# A helical minibinder against an HPr family phosphocarrier protein

The surface covered by the binder combined a histidine-bearing loop, leucines on neighbouring helices and part of the target's C-terminal region. The target was an HPr family phosphocarrier protein from Planctomycetales, possibly a single domain of it, and the binder was a 74-residue miniprotein that met it with two helices.

Target sequence: MSEESARADVVVSNPHGLHLRPAYLLAGVAEKFHSKVELIKDGERVDAKSILSIAGLGAECGTKLQIAAKGADAQAAVNALLDLFEKELNREPKEGDSSTEEALRGAPESLD

Starting binder: QQQQHEEEARIIEKIRILIEDIIFLIAFLAFVEELLKKTRSGERRRKLKKERRMARKLLRRNIRKLFRAIKKLQ

Structure prediction before any mutation:
Amino acid sequence: MSEESARADVVVSNPHGLHLRPAYLLAGVAEKFHSKVELIKDGERVDAKSILSIAGLGAECGTKLQIAAKGADAQAAVNALLDLFEKELNREPKEGDSSTEEALRGAPESLD
Amino acid sequence: QQQQHEEEARIIEKIRILIEDIIFLIAFLAFVEELLKKTRSGERRRKLKKERRMARKLLRRNIRKLFRAIKKLQ
């Protein structure tokens, strides 16, 4: 099967940066794709399917990142992450949303 | 003043987020330590040690940020 590569640039606009809650959201979307997905900050490449690796970037509001994917669904993965950066990460927390508790419920699966 | 009120609200929200992240990281580290007690595989053990190292680094960073945020409320 042919392998696809895709890349896109994005700027973090979340007021509090890529702390654990938005890292959880990013990793959750990236996990839906078969491609290898990475976030790149100043040459540092991290697995976009790892919550701790994403949070470890220390990407604050205004940080430029690159999304890179390689695999059969690479373009779809990049598009989904772009959409997330533009729409979901900038949202205020929903009323009644216990985001840290939800992230902890999902964390064991991302540890593998 | 309204401007001061808004700034304090932003700092309080940041503190809330930092505390939630710190609690998660402490629980995660406890979980990884339990797994390390049971893991003898070189590759799986290597991955667990890497996760522990990342979590410890994030924990220290978040604690520093928490102290700075608390100082701004004074």

All structures and outcomes described here came from computation, and none was measured in an assay. Each candidate was built on the working design, the best binder up to that point, and compared with it.

## I17L/E20S

The interaction between the target and the I17L/E20S variant was predicted to suffer. On the binder's first helix, Ile17 had rested against the target's His16 and His19, while Glu20 had no stable partner. The candidate could not be placed reliably on the target, so neither change could be singled out, and both were discarded.

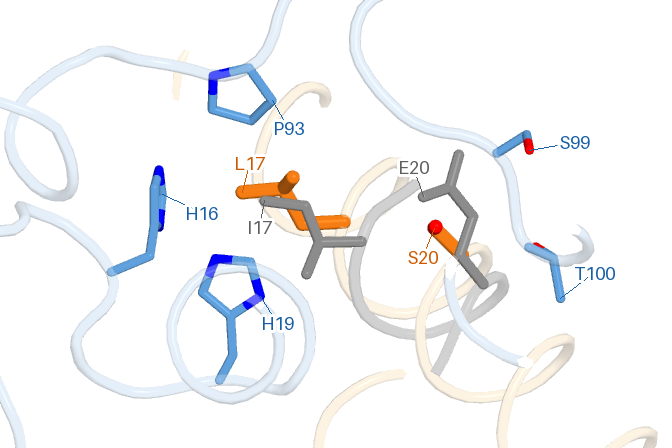
I17L/E20S near the target's His16 and His19, with old side chains in gray, new ones in orange and target residues in blue. Dashes in these pictures mark polar contacts in a single prediction; a bond that most other predictions lack is treated as absent in the text.

## K14D/K65Q

When K14D/K65Q was made, predicted binding stayed put. The binder's Lys14 had only grazed the target's His16, whereas Asp14 formed a hydrogen bond to it. On the second helix, Gln65 gave up the lysine's marginal contact with the target's Glu60. The new hydrogen bond brought no net benefit in this pairing, and the starting binder was retained.

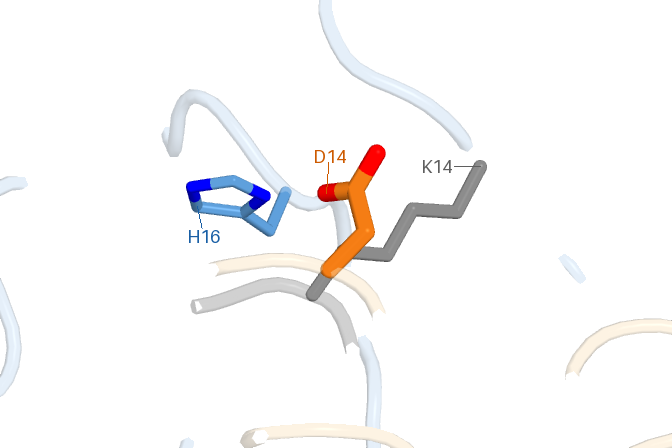
K14D beside the target's His16.

## I17V/L25I

Adding I17V/L25I left the expected binding about the same. The binder's Val17 still lay against the target's His16 and His19, and Ile25 still met its Leu20. Elsewhere, the binder's Asp21 gained a hydrogen bond to His19, and its Leu58 lost the target's Leu52. Similar branched hydrocarbons appeared able to do the same work, and neither change was kept.

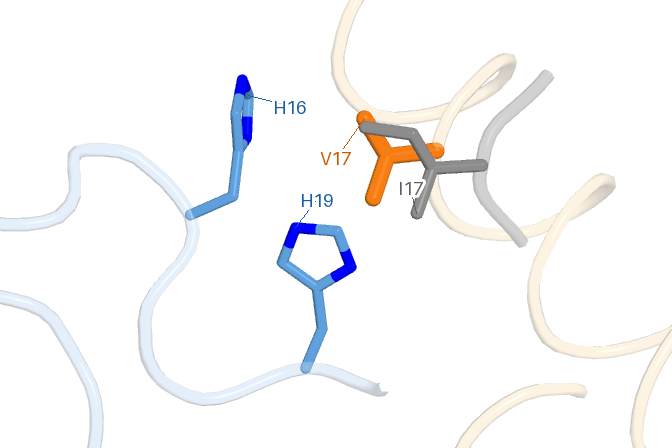
I17V with the target's His16 and His19.

## F24W

With the working design as the baseline, F24W greatly raised predicted affinity. Phe24, on the binder's first helix, had contacted the target's Leu20 and Leu104. Tryptophan kept Leu20 and exchanged Leu104 for Leu52, Ala103 and Ala107, although the binder's Leu58 parted from Leu52. The broader indole ring probably covered more nonpolar surface, bridging the target's central leucines and its C-terminal region. This candidate became the working design.

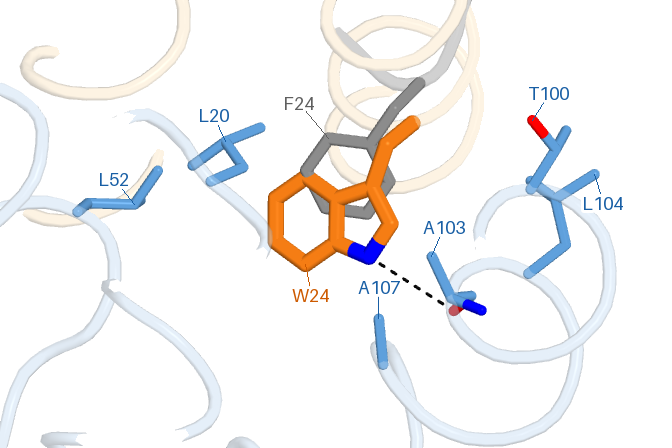
F24W among the target's Leu20, Leu52, Ala103, Leu104 and Ala107.

## E13G/A55T

The modelled interaction with the E13G/A55T variant suffered badly. The binder's Glu13 had lain against the target's His16, and its Ala55 against the target's Leu52. Both contacts became faint, and the return of the binder's Leu58 to Leu52 did not compensate. Glycine removes a side chain and favors helices poorly, while threonine puts a polar branch where a methyl group had fitted. Either could have contributed, and neither was kept.

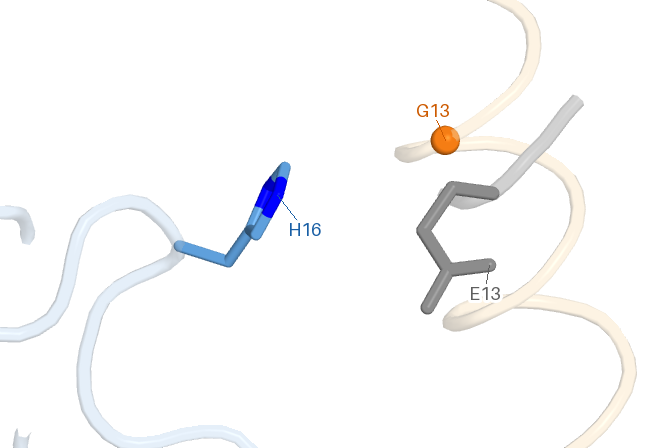
E13G next to the target's His16.

## D21T

Once D21T was made, computed binding fell sharply. Asp21, on the binder's first helix, had both touched the target's Leu20 and hydrogen-bonded to its backbone. With threonine, no dependable binding arrangement emerged. A short hydroxyl-bearing side chain was probably a poor substitute for a carboxylate, which readily accepts a hydrogen bond from a backbone amide. Aspartate stayed.

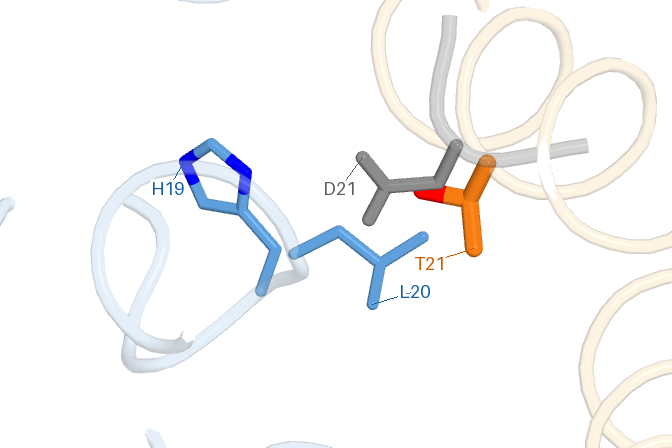
D21T facing the target's His19 and Leu20.

## D21E

Adding D21E was expected to make binding much weaker. Yet the binder's Glu21 preserved the backbone hydrogen bond and packing at the target's Leu20, and added a hydrogen bond to His19. The binder's Trp24 also bonded to the backbone of the target's Leu104, and its Phe31 reached Leu111. These contacts did not explain the loss, though the extra methylene may have imposed a less favorable geometry. The change was dropped.

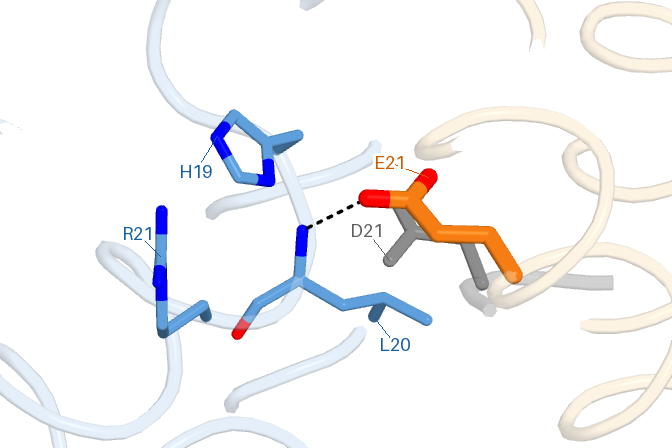
D21E with the target's His19, Leu20 and Arg21.

## K14S/W24T

Relative to the working design, K14S/W24T raised predicted affinity. The binder's Ser14 replaced a glancing contact with the target's His16 by a hydrogen bond. Thr24 kept the target's Leu20 and met Glu101, giving up Leu52, Ala103 and Ala107. The binder's Phe31 moved from the target's Pro108 to Arg105, and its Leu48 took up Pro108.

The target's C-terminal region thus seemed able to settle against either a large ring or a small polar group at binder position 24. Neither change was isolated, and both were carried forward.

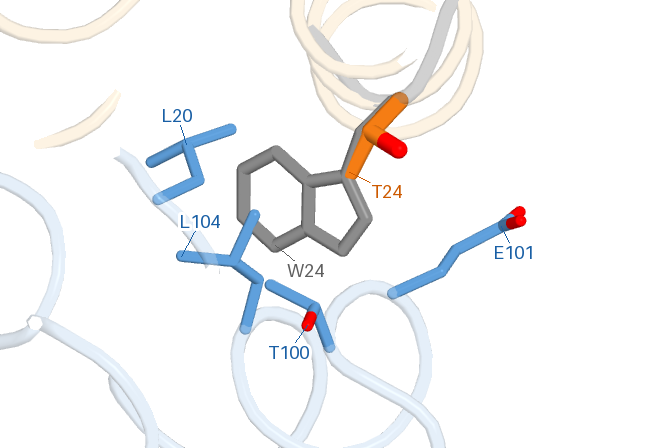
W24T with the target's Leu20, Thr100, Glu101 and Leu104, the old binder laid onto the new pose.

## R46K/M54Q

The interaction with the R46K/M54Q variant was essentially unaffected in the prediction. Position 46, on the binder's second helix, had no lasting target contact with either side chain. Gln54 preserved methionine's packing against the target's Leu52 and used its amide to bond to Ser53. The binder's Thr24 gained the target's Thr100, while its Leu48 lost Pro108. The working design remained as it was.

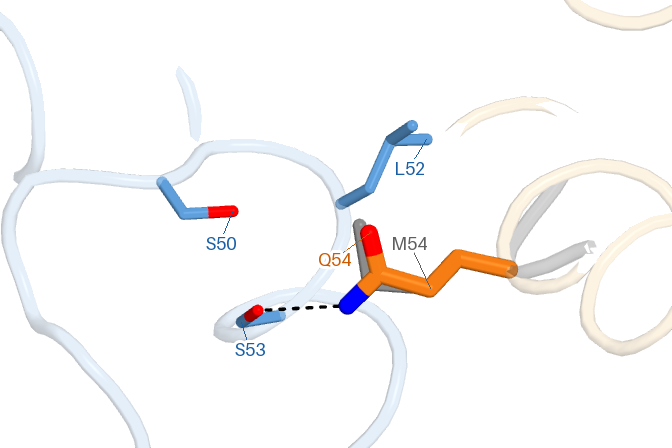
M54Q near the target's Ser50, Leu52 and Ser53.

## D21I

With D21I in the binder, predicted binding went down steeply, and the complex had no trustworthy arrangement. Isoleucine offered hydrocarbon to the target's Leu20 but could not reproduce aspartate's hydrogen bond to that residue's backbone. Together with the threonine and glutamate results, this suggested that the site needed both the carboxylate and its short reach. The candidate was set aside.

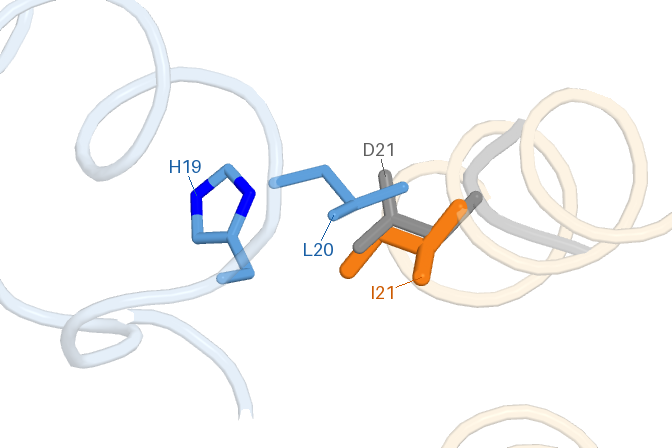
D21I by the target's His19 and Leu20, the variant laid onto the earlier design's pose.

## R10F/M54Q

Adding R10F/M54Q was predicted to make binding tighter. On the binder's first helix, Arg10 had only brushed the target's His16, whereas Phe10 lay against both Pro15 and His16. Gln54 again touched the target's Leu52 and bonded to Ser53. The binder's Thr24 picked up Thr100, and its Glu51 met Leu52.

An aromatic face suits the rings of proline and histidine. Since M54Q had brought no gain alongside R46K, Phe10 was the likelier contributor, although it was never tested alone. Both changes entered the working design.

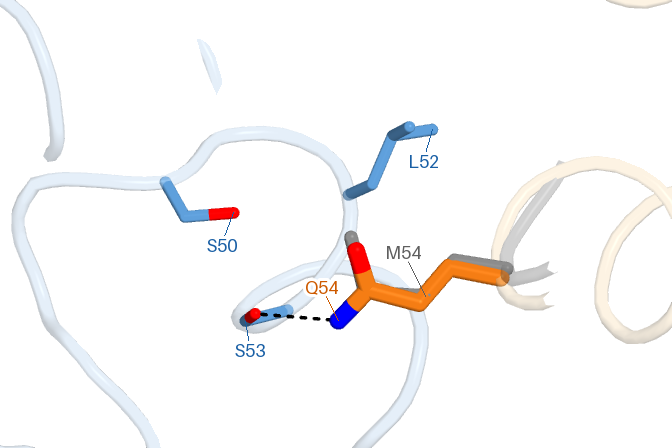
M54Q with the target's Ser50, Leu52 and Ser53.

## A55Y

Against the working design, A55Y greatly lowered computed affinity. The binder's Tyr55 still touched the target's Leu52 and reached Leu111, but the binder shifted. Its Phe28 left Leu52 and, with Phe31, met Leu111. Its Thr24 and Ala27 lost the target's Glu101, though Thr24 gained a hydrogen bond to Thr100. The space beside Leu52 probably suited only a small side chain, a reading consistent with the earlier candidate containing A55T. Alanine was retained.

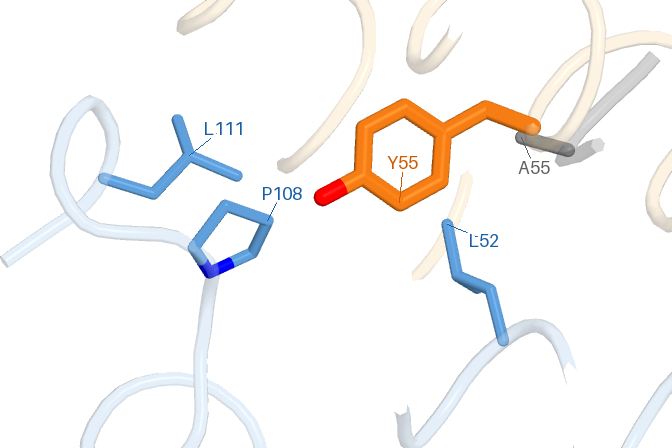
A55Y among the target's Leu52, Pro108 and Leu111.

## R44L

The modelled interaction with the R44L variant was largely unchanged. Leucine, on the binder's second helix, contacted the target's Leu111 as arginine had, while the binder's Glu51 lost Leu52. A fully nonpolar side chain apparently offered no advantage at this edge of the interface, and it was not adopted.

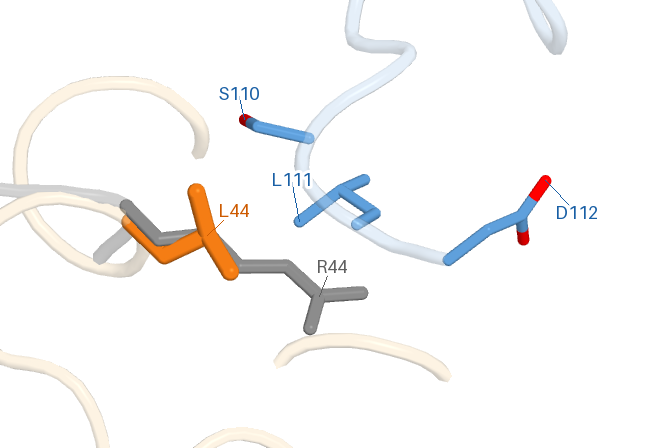
R44L near the target's Ser110, Leu111 and Asp112.

## E51K/R61N

When E51K/R61N was introduced, expected binding held level. The binder's Lys51 kept the target's Leu52, reached Ser110 and Leu111, and hydrogen-bonded to Ser50. Asn61, much shorter than arginine, lost the hydrogen bonds to the backbone of the target's Ala55 and Gly56, along with the packing on Gly56. Gain and loss may have cancelled, or neither may have mattered much. The pair was not kept.

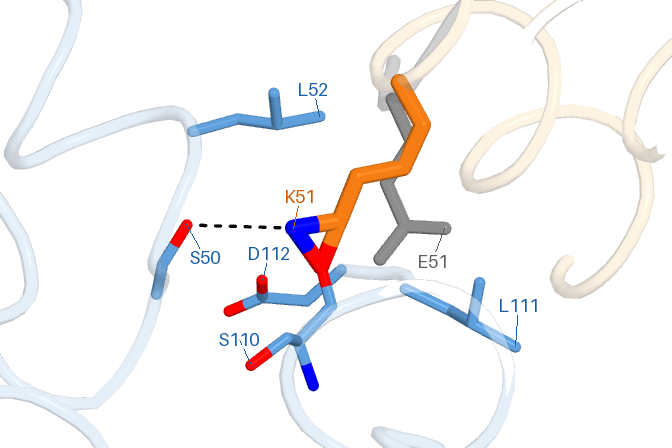
E51K with the target's Ser50, Leu52, Ser110 and Leu111.

## R44A

Adding R44A made little difference to predicted binding. The binder's Ala44 no longer reached the target's Leu111, and its Glu51 again lost Leu52. Because arginine, leucine and alanine performed alike, the contact from position 44 appeared dispensable. The working design kept arginine.

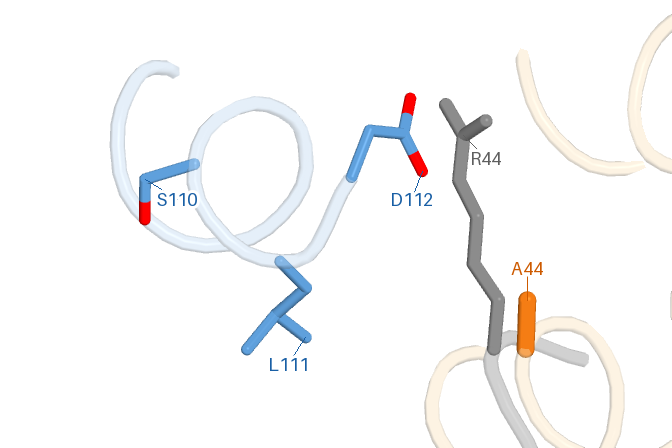
R44A beside the target's Ser110, Leu111 and Asp112.

## E13R/D21H

Compared with the working design, E13R/D21H sharply lowered predicted affinity. The binder's Glu13 had contacted the target's His16, and its Asp21 the backbone of Leu20, but the candidate found no reliable placement. Two acids had given way to a basic side chain and a ring. Earlier losses at position 21 made histidine a plausible cause, without clearing arginine. Both were discarded.

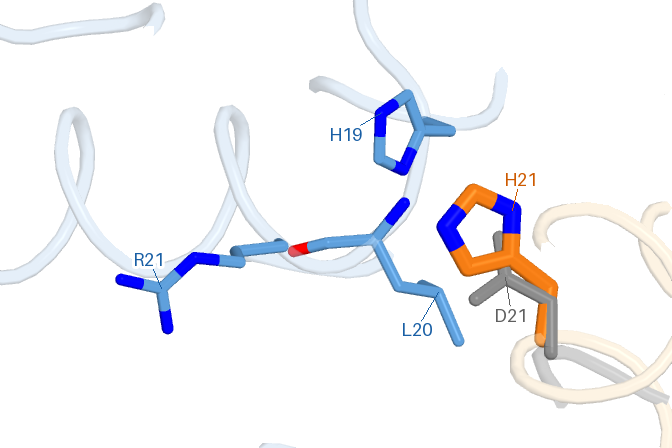
D21H near the target's His19, Leu20 and Arg21, the variant laid onto the earlier design's pose.

## T24K/L25Y

The interaction with the T24K/L25Y variant was computed to weaken. The binder's Lys24 kept threonine's partners on the target, Leu20, Thr100 and Glu101, while Tyr25 extended from Leu20 to Leu52. The binder's Gln54 traded its hydrogen bond with Ser53 for one to the backbone of Leu52, its Leu58 regained Leu52, and its Ala27 lost Glu101. Placing a charge or a bulky phenol near the target's leucines may have been costly, but the contacts did not settle the cause. Neither change was retained.

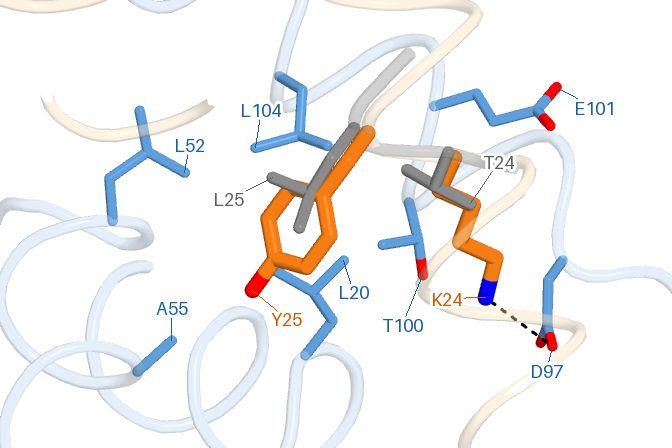
T24K/L25Y with the target's Leu20, Leu52, Thr100, Glu101 and Leu104.

## The final design

The best design came from R10F/M54Q and differed from the start by R10F/K14S/F24T/M54Q. It was predicted to bind far better than the starting binder, with a confidently modelled interface.

Final binder: QQQQHEEEAFIIESIRILIEDIITLIAFLAFVEELLKKTRSGERRRKLKKERRQARKLLRRNIRKLFRAIKKLQ

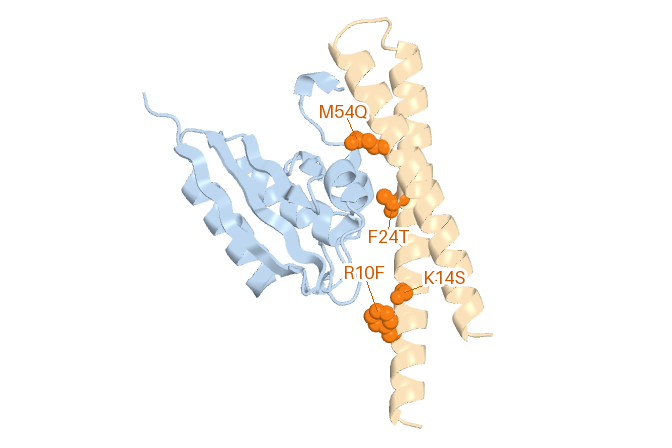
The whole final complex, with the target in pale blue, the binder in pale orange and side chains that differ from the start as orange spheres.

## What this target wants from a binder

Above all, the predictions favored aspartate at binder position 21, hydrogen-bonded to the backbone of the target's Leu20. Every replacement tried, even glutamate, came with a large predicted loss. Along the target's Pro15, His16 and His19, they favored an aromatic ring at binder position 10, a small hydrogen-bonding group at 14 and a branched hydrocarbon at 17, with Glu13 left in place. The evidence for these came from paired changes.

Around the target's Leu20 and Leu52, the favored binder had leucine or isoleucine at 25, its original Phe28, glutamine or methionine at 54 and a small alanine at 55. Position 24 had no simple size rule: tryptophan surpassed phenylalanine, and threonine paired with Ser14 did better still. Position 44 was permissive, and paired changes at 46, 51, 61 and 65 made little net difference.

The predictions argued against replacing Asp21, adding bulk at 55, and the combinations I17L/E20S and T24K/L25Y. They also showed that additional contacts did not by themselves make a better design.